User: The target is a DUF982 domain-containing protein from Rhodobacterales.

Target sequence: MEIYWGEPMSFVISPEGEVKRFSTIEQAQYWLLRKWPVTDAARQSALGRLEAAMDCLGPVSEARRAFLHAACTAGFVPQEQAELPLAA

Starting binder: NNLSPEEKEEKRLREKIQGLGAALRQFEITLSLFQEATSVEELEEYYKNLMKGFETLKGAYKKVKEVVDLADYLMEEAEKAFKKRREELKAQQ

Predicted starting complex, target first:
Amino acid sequence: MEIYWGEPMSFVISPEGEVKRFSTIEQAQYWLLRKWPVTDAARQSALGRLEAAMDCLGPVSEARRAFLHAACTAGFVPQEQAELPLAA
Amino acid sequence: NNLSPEEKEEKRLREKIQGLGAALRQFEITLSLFQEATSVEELEEYYKNLMKGFETLKGAYKKVKEVVDLADYLMEEAEKAFKKRREELKAQQ
């Protein structure tokens, strides 16, 4: 079962403009484990906070913050949600 | 492809706003992480990697001059903040 952590988090992950959207803790964990371009303290902190949230031992909000920081230290750029669907 | 001239212009404006917002967000996070660093070594690692983030942003928005220019300006301001924070950490030793 995947755990949704609120609003999806989107990042520009390459200079070519590729964007990756993370909607669940498991998606973030998979990328931290299998697709992460660096090994730093922020990555390890994010892994720990995600695991705590999955085990119901820590808040999802801390997992989100830790993942945001790890993504930034990995060179990913948070994407602002400047587009809204048309009112419909 | 099937966009009207007005729709193409709206898409360009939205891309510019999105890129400008991304640059400012990157800067905010950069300053936050500089404050969280507890050693010169950690700060220097953050600086190196966060500047790569600005380069990624500039690549992704290379056709939008306003975004590239803002990113360049914010990178200069980030360097100033980095140097200030580095001196603070050295003084705490």
């Amino acid at each position: 079962m995947e755990i949704y952590w609120g609003e999806p988090m989107s990042f520009v992950i390459s200079p070519e403009g590729e964007v990756k959207r993370f909607s669940t803790i498991e998606q973030a964990q998979y990328w931290l484990l299998r697709k992460w371009p660096v090994t730093d303290a922020a990555r390890q902190s994010a892994l720990g906070r995600l695991e705590a949230a999955m085990d119901c031992l820590g808040p999802v909000s801390e997992a989100r913050r830790a993942f945001l920081h790890a993504a930034c230290t990995a060179g990913f750029v948070p994407q602002e949600q400047a587009e809204l669907p048309l009112a419909a | 492809n099937n966009l009207s001239p007005e729709e193409k212009e709206e898409k360009r404006l939205r891309e510019k706003i999105q890129g400008l917002g991304a640059a400012l967000r990157q800067f905010e996070i950069t300053l936050s992480l500089f404050q969280e660093a507890t050693s010169v070594e950690e700060l220097e690692e953050y600086y190196k990697n966060l500047m790569k983030g600005f380069e990624t942003l500039k690549g992704a928005y290379k056709k939008v001059k306003e975004v590239v220019d803002l990113a360049d300006y914010l990178m200069e301001e980030a360097e100033k903040a980095f140097k200030k924070r580095r001196e603070e950490l050295k003084a705490q030793q």

Reply: All the structures and binding outcomes here are computed predictions, not measurements.

User: Summarise what L33->K + E45->R in the binder does to binding.

Reply: Predicted binding is greatly reduced. Originally, L33 on the binder's first helix rests against target H69, and E45 on the second lies near the like-charged target D40. The mutant has no reliable placement, so easing that repulsion, if it happens, is not enough.

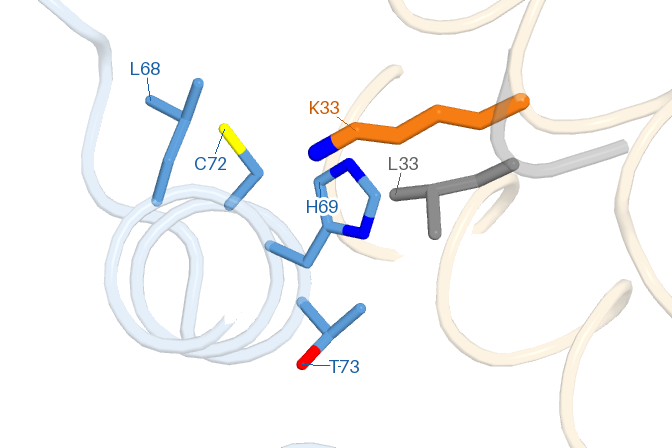
L33->K is overlaid on the earlier pose near target H69 and T73, with the old side chain gray, the new one orange and target residues blue. The close-ups each come from a single predicted structure, whose polar contacts are dashed; a bond that most other predictions lack is treated as absent in the text.

User: Is binding gained or reduced with L50->A + G59->Y?

Reply: Sharply reduced, in the prediction. On the second helix, L50 covers target C72 and G59 grazes target P15. Alanine may leave a gap and tyrosine may crowd the loop, but no dependable complex emerges to show which matters.

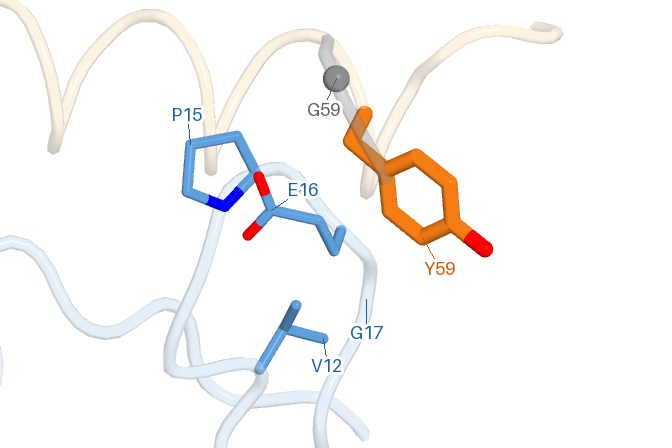
G59->Y is shown with target V12, P15, E16 and G17.

User: How does E36->N + Y46->H change binding?

Reply: It is expected to erode binding severely. Binder E36 starts with a salt bridge to target R65, and Y46 lies against target T73. The substitutions remove the charge and shrink the ring, and the docking becomes uncertain.

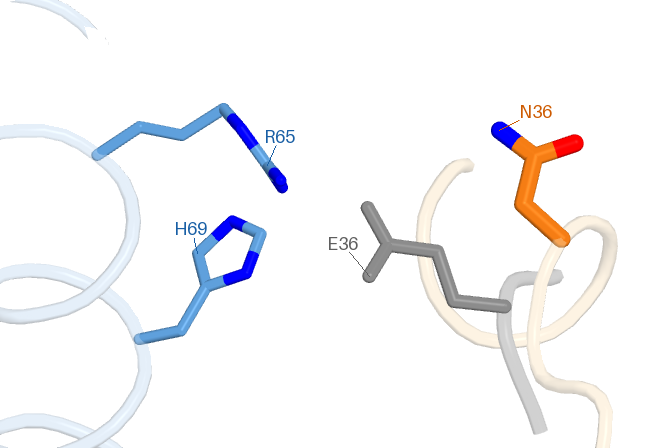
E36->N is overlaid on the earlier pose beside target R65 and H69.

User: Does L57->F + A60->G make the association less stable?

Reply: Yes, the modelled association is far less stable. Binder L57 meets target V77, and A60 makes a backbone hydrogen bond with target P15. Phenylalanine adds bulk and glycine can loosen a helix, though with no trustworthy pose either explanation is tentative.

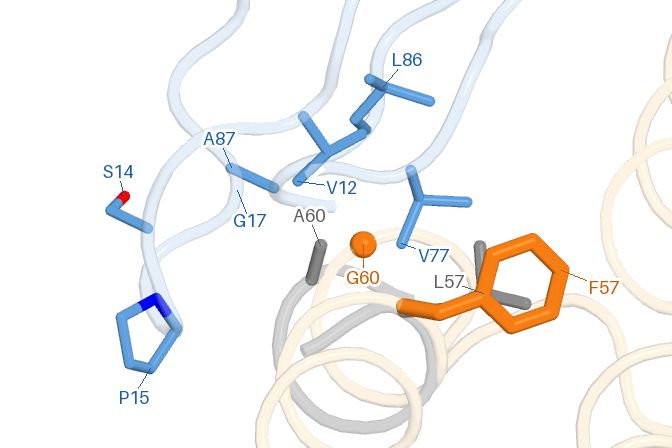
L57->F + A60->G is shown near target V12, P15 and V77.

User: Would Q26->F help or hurt?

Reply: It is predicted to help greatly. On the first helix, Q26 only skims target C72, F76, V77 and P78, whereas F26 settles against C72, V77 and P78. Binder L33 also reaches target T73. An aromatic ring probably suits this nonpolar patch better than an amide does. This mutant becomes the running best.

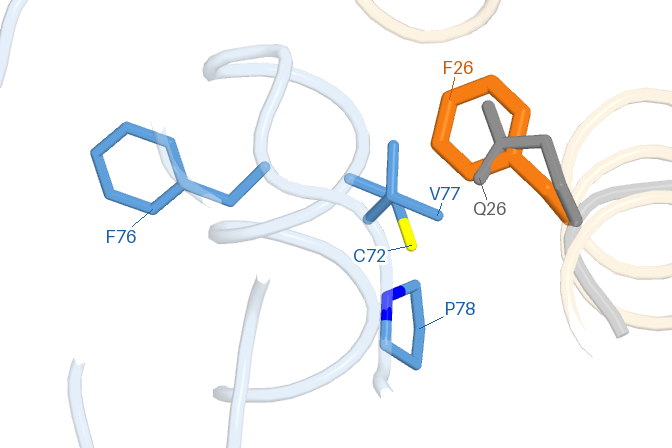
Q26->F is shown with target C72, F76, V77 and P78.

User: What is the consequence of Q18->R + G21->K?

Reply: Predicted binding is essentially unaltered. On the first helix, R18 touches target Q79 as glutamine does, and K21 forms a salt bridge with target E80, which glycine hardly reaches. Binder T56 gains a hydrogen bond to the target backbone while N49 loses one. Exposed salt bridges often add little, and neither substitution is kept.

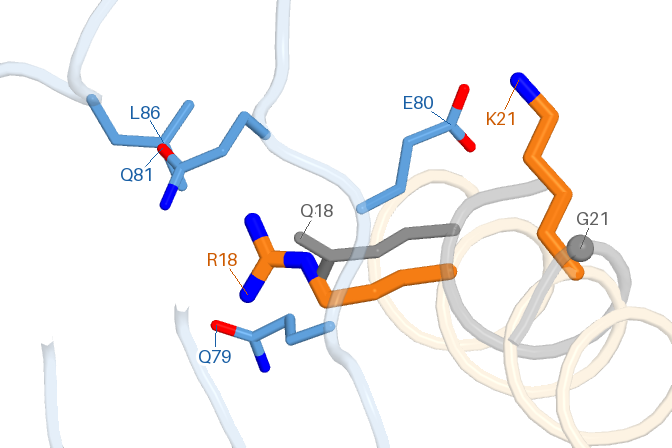
Q18->R + G21->K is shown near target Q79 and E80.

User: Is binding gained or reduced with F26->L + L50->F?

Reply: Heavily reduced, by prediction. Binder L26 retains target C72 but gives up V77 and P78, while F50 simply meets C72 as leucine does. Losing the ring's reach at 26 is a plausible cause, though the substitutions are not separated.

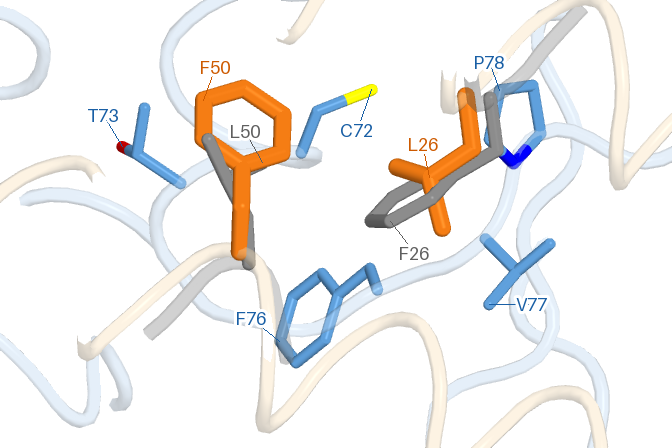
F26->L + L50->F is shown with target C72, V77 and P78.

User: How does G59->A change binding?

Reply: It weakens computed binding. The added methyl turns a glancing contact with target P15 into a firmer one, but binder T56 loses target V12. Even a small side chain here may nudge the helix away from its seat.

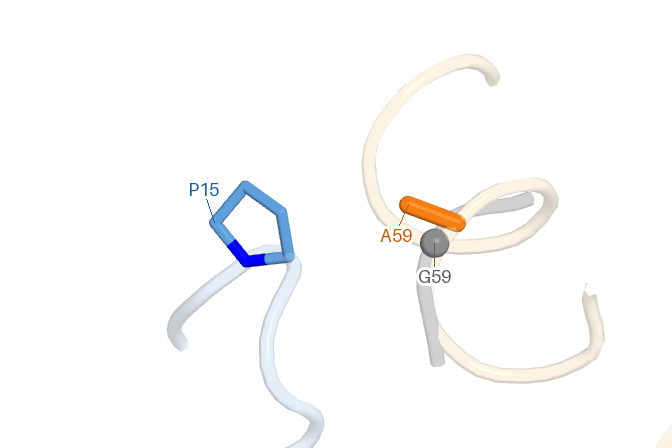
G59->A is shown beside target P15.

User: Does F26->V + A60->Q destabilise the association?

Reply: Yes, markedly so in the model. Binder V26 holds only target P78. Q60 touches target V12, but the backbone bond to P15 disappears, and binder T56 loses target V12 and S14. New contacts elsewhere apparently cannot make up for these losses.

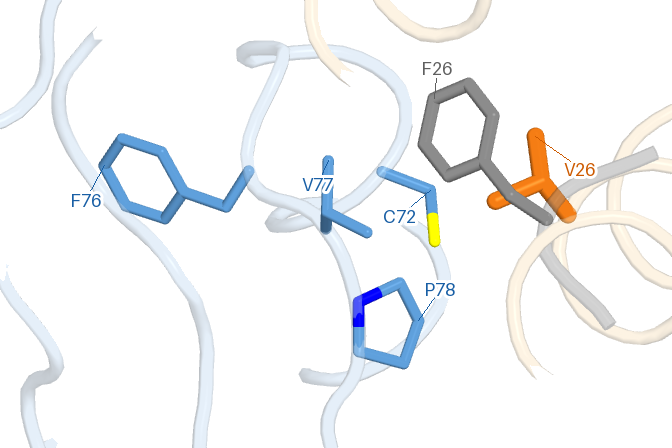
F26->V is shown with target C72, F76, V77 and P78.

User: Would R14->V + R25->N help or hurt?

Reply: Neither, really, as predicted binding holds level. On the first helix, position 14 trades target L84 for L86, and position 25 withdraws to the fringe of target P78. Neither arginine seems essential, and the running best stays.

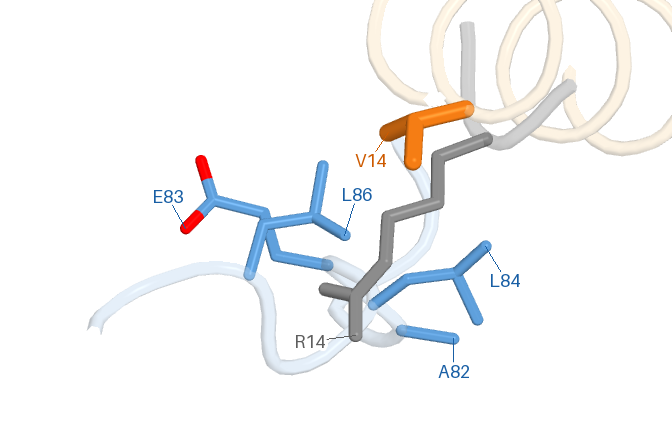
R14->V is shown near target L84 and L86.

User: Summarise the effect of R14->F + R25->N.

Reply: Predicted binding is enhanced. F14 keeps target L84 and adds E83, while N25 again only brushes P78. Binder K11 also reaches target L84, and binder Q18 and Y61 hydrogen-bond to target Q79. The previous mutant shares N25, so phenylalanine beats valine at 14, probably by offering a broader nonpolar face. Both substitutions join the running best.

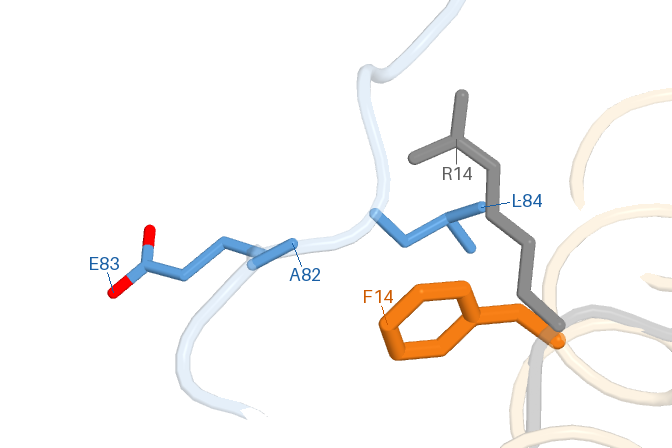
R14->F is shown with target A82, E83 and L84.

User: Is binding gained or reduced with L50->Q + G59->A?

Reply: Greatly reduced, the prediction says, with no settled binding mode. A polar amide replaces the leucine against target C72, and a methyl is added by target P15. G59->A is already unfavorable alone, so glutamine's share is unclear.

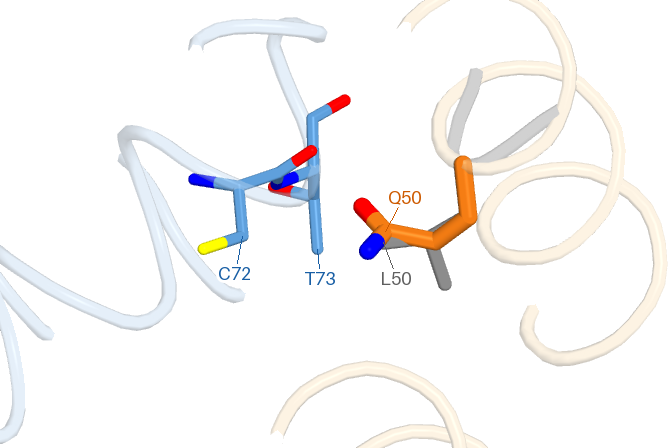
L50->Q is overlaid on the earlier pose beside target C72 and T73.

User: What does T56->R do to binding?

Reply: It erodes modelled binding badly. On the second helix, R56 keeps target S14 and V77 and hydrogen-bonds to the G75 backbone, but loses V12. Binder A60 loses its bond to target P15, and Q18 parts from target Q79. The long side chain may not fit here without shifting its neighbors.

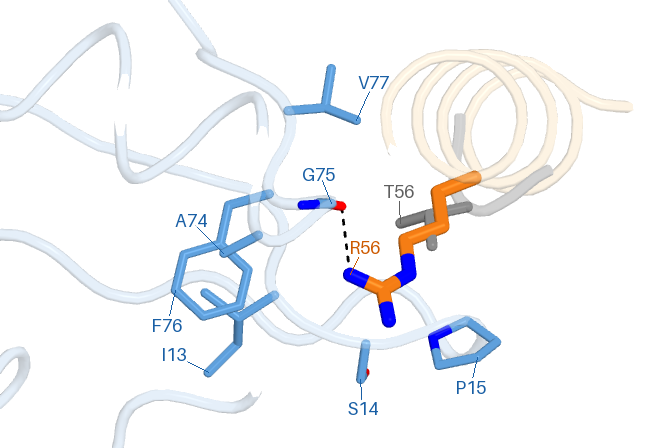
T56->R is shown with target S14, G75 and V77.

User: Does E10->F + F14->L make the association less stable?

Reply: Yes, much less stable in the prediction. Binder E10 lies at the edge of target L84, and F14 covers E83 and L84. Moving the ring a helical turn earlier leaves no credible pose, so the contacts cannot apportion the loss.

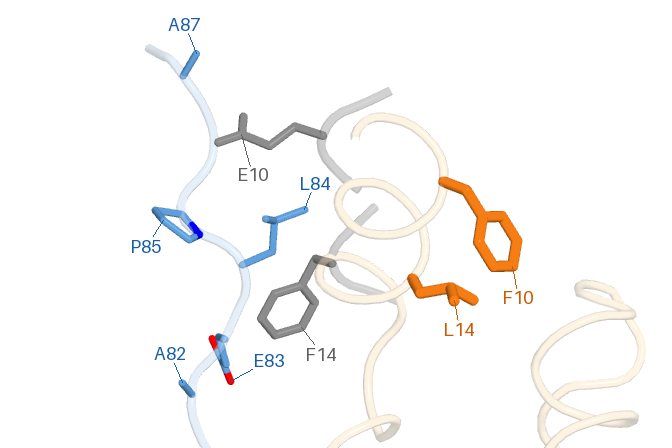
E10->F + F14->L is overlaid on the earlier pose near target E83, L84 and P85.

User: Would L50->Q + T56->R help or hurt?

Reply: It is predicted to help, and both substitutions enter the running best. Q50 eases off target C72, only skirting it, T73 and G75. Compared with threonine, R56 spreads further, lying along target V12 through P15 and F76 and hydrogen-bonding to the backbones of I13, A74 and G75. Binder K11 and Q18 lose target contacts, but F26, I29 and A60 gain some.

Arginine alone is strongly unfavorable, so its benefit depends on Q50. Perhaps loosening the contact at 50 lets the helix settle where arginine can reach those backbone carbonyls.

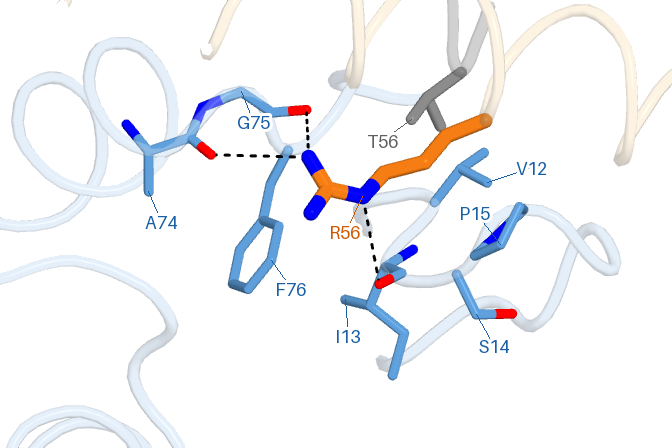
T56->R is shown with target V12, I13, S14, P15, A74, G75 and F76.

User: What is the consequence of I29->M + Y61->A?

Reply: Predicted binding is reduced. Binder M29 retains isoleucine's contacts with target C72 and P78, while A61 loses tyrosine's hydrogen bond to target Q79. That bond is the visible loss, although methionine's flexibility could also contribute.

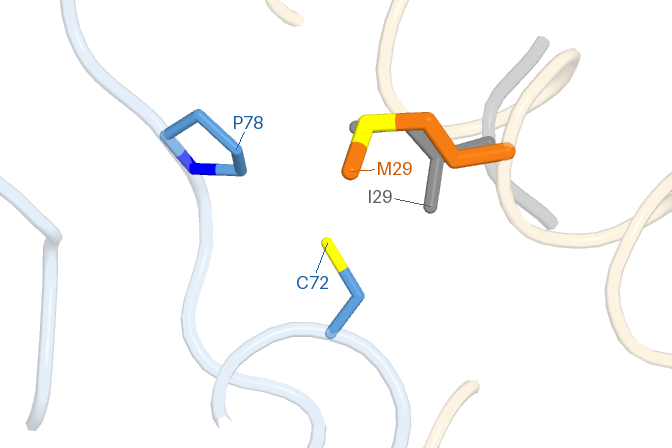
I29->M is shown with target C72 and P78.

User: Is binding gained or reduced with Q50->W?

Reply: Reduced, as modelled. Tryptophan finds no lasting target contact where glutamine makes light ones. Binder Q18 regains target Q79, but I29 loses target P78, L33 loses T73, and E36 loses its hydrogen bond to H69. The bulky ring seems to disturb the fit nearby.

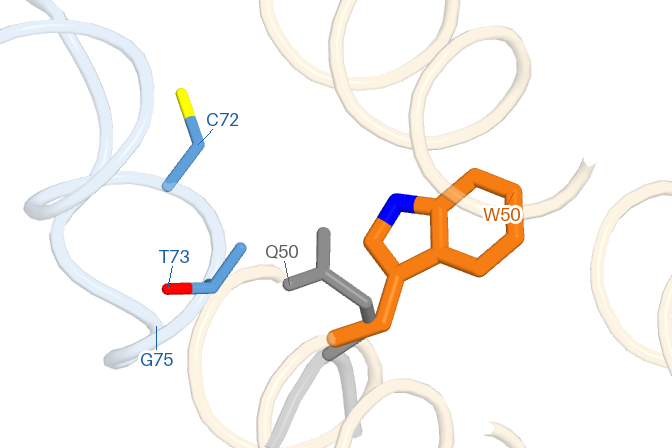
Q50->W is shown near target C72, T73 and G75.

User: How does N25->Q + R56->T change binding?

Reply: It is expected to erode binding substantially. Binder Q25 sits more firmly on target P78, but T56 keeps only target V12 and S14, and arginine's backbone hydrogen bonds vanish. Threonine is probably too short to replace that network.

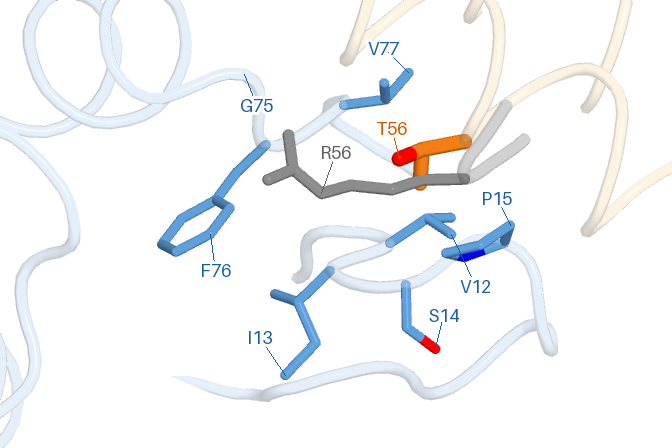
R56->T is shown with target V12, I13, S14, P15 and G75.

User: Does R56->A + L57->D destabilise the association?

Reply: Yes, predicted stability falls steeply, and the binder's position becomes uncertain. Alanine cannot supply arginine's hydrogen bonds, and aspartate puts a charge where leucine meets the nonpolar target V77. Either could be costly.

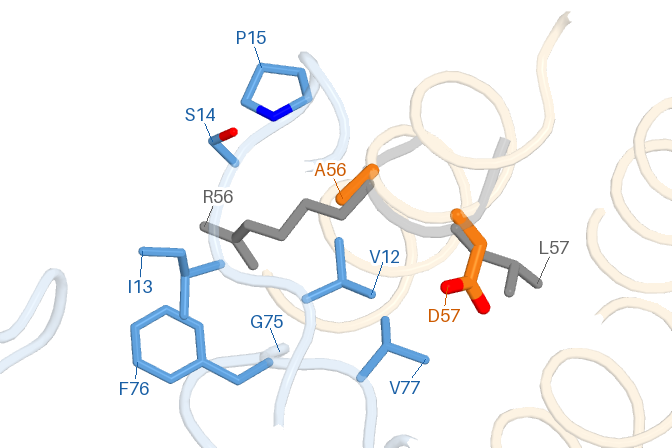
R56->A + L57->D is overlaid on the earlier pose near target I13, G75 and V77.

User: Which design is best overall, and what does this target want?

Reply: The best carries R14->F + R25->N + Q26->F + L50->Q + T56->R. It has a confidently modelled interface and far better predicted binding than the start.

Its sequence: NNLSPEEKEEKRLFEKIQGLGAALNFFEITLSLFQEATSVEELEEYYKNQMKGFERLKGAYKKVKEVVDLADYLMEEAEKAFKKRREELKAQQ

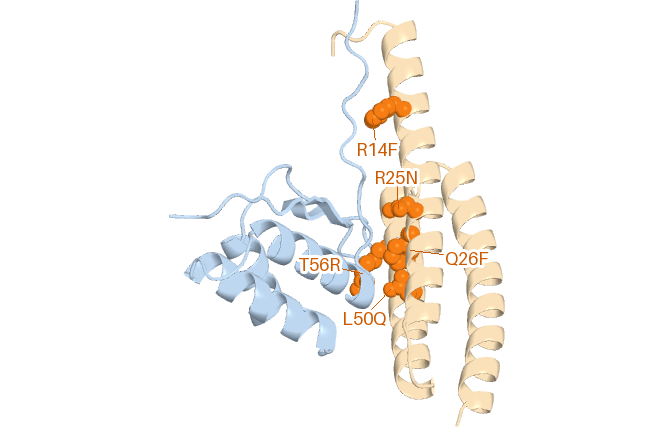
The final complex shows the target in pale blue, the binder in pale orange and the changed side chains as orange spheres.

The predictions favor nonpolar cover for the target's stretch from C72 to P78, supplied by an aromatic at binder position 26 along with I29, L33, Y46 and L57. A second ring, binder F14, suits target L84. They also favor binder R56 bonding to the target backbone at I13, A74 and G75, provided Q50 accompanies it.

Around that core, binder E36, N49 and Y61 hydrogen-bond to target H69, T73 and Q79 respectively, though none is tested alone. Small residues, binder G59 and A60, appear to suit the target's P15 loop.

The predictions argue against alanine at binder position 59, tryptophan at 50, and arginine at 56 alongside L50. Less certainly, since they come from paired substitutions, they disfavor smaller side chains at 26 and charge at 33 or 57. A new contact is worth judging by what its neighbors lose.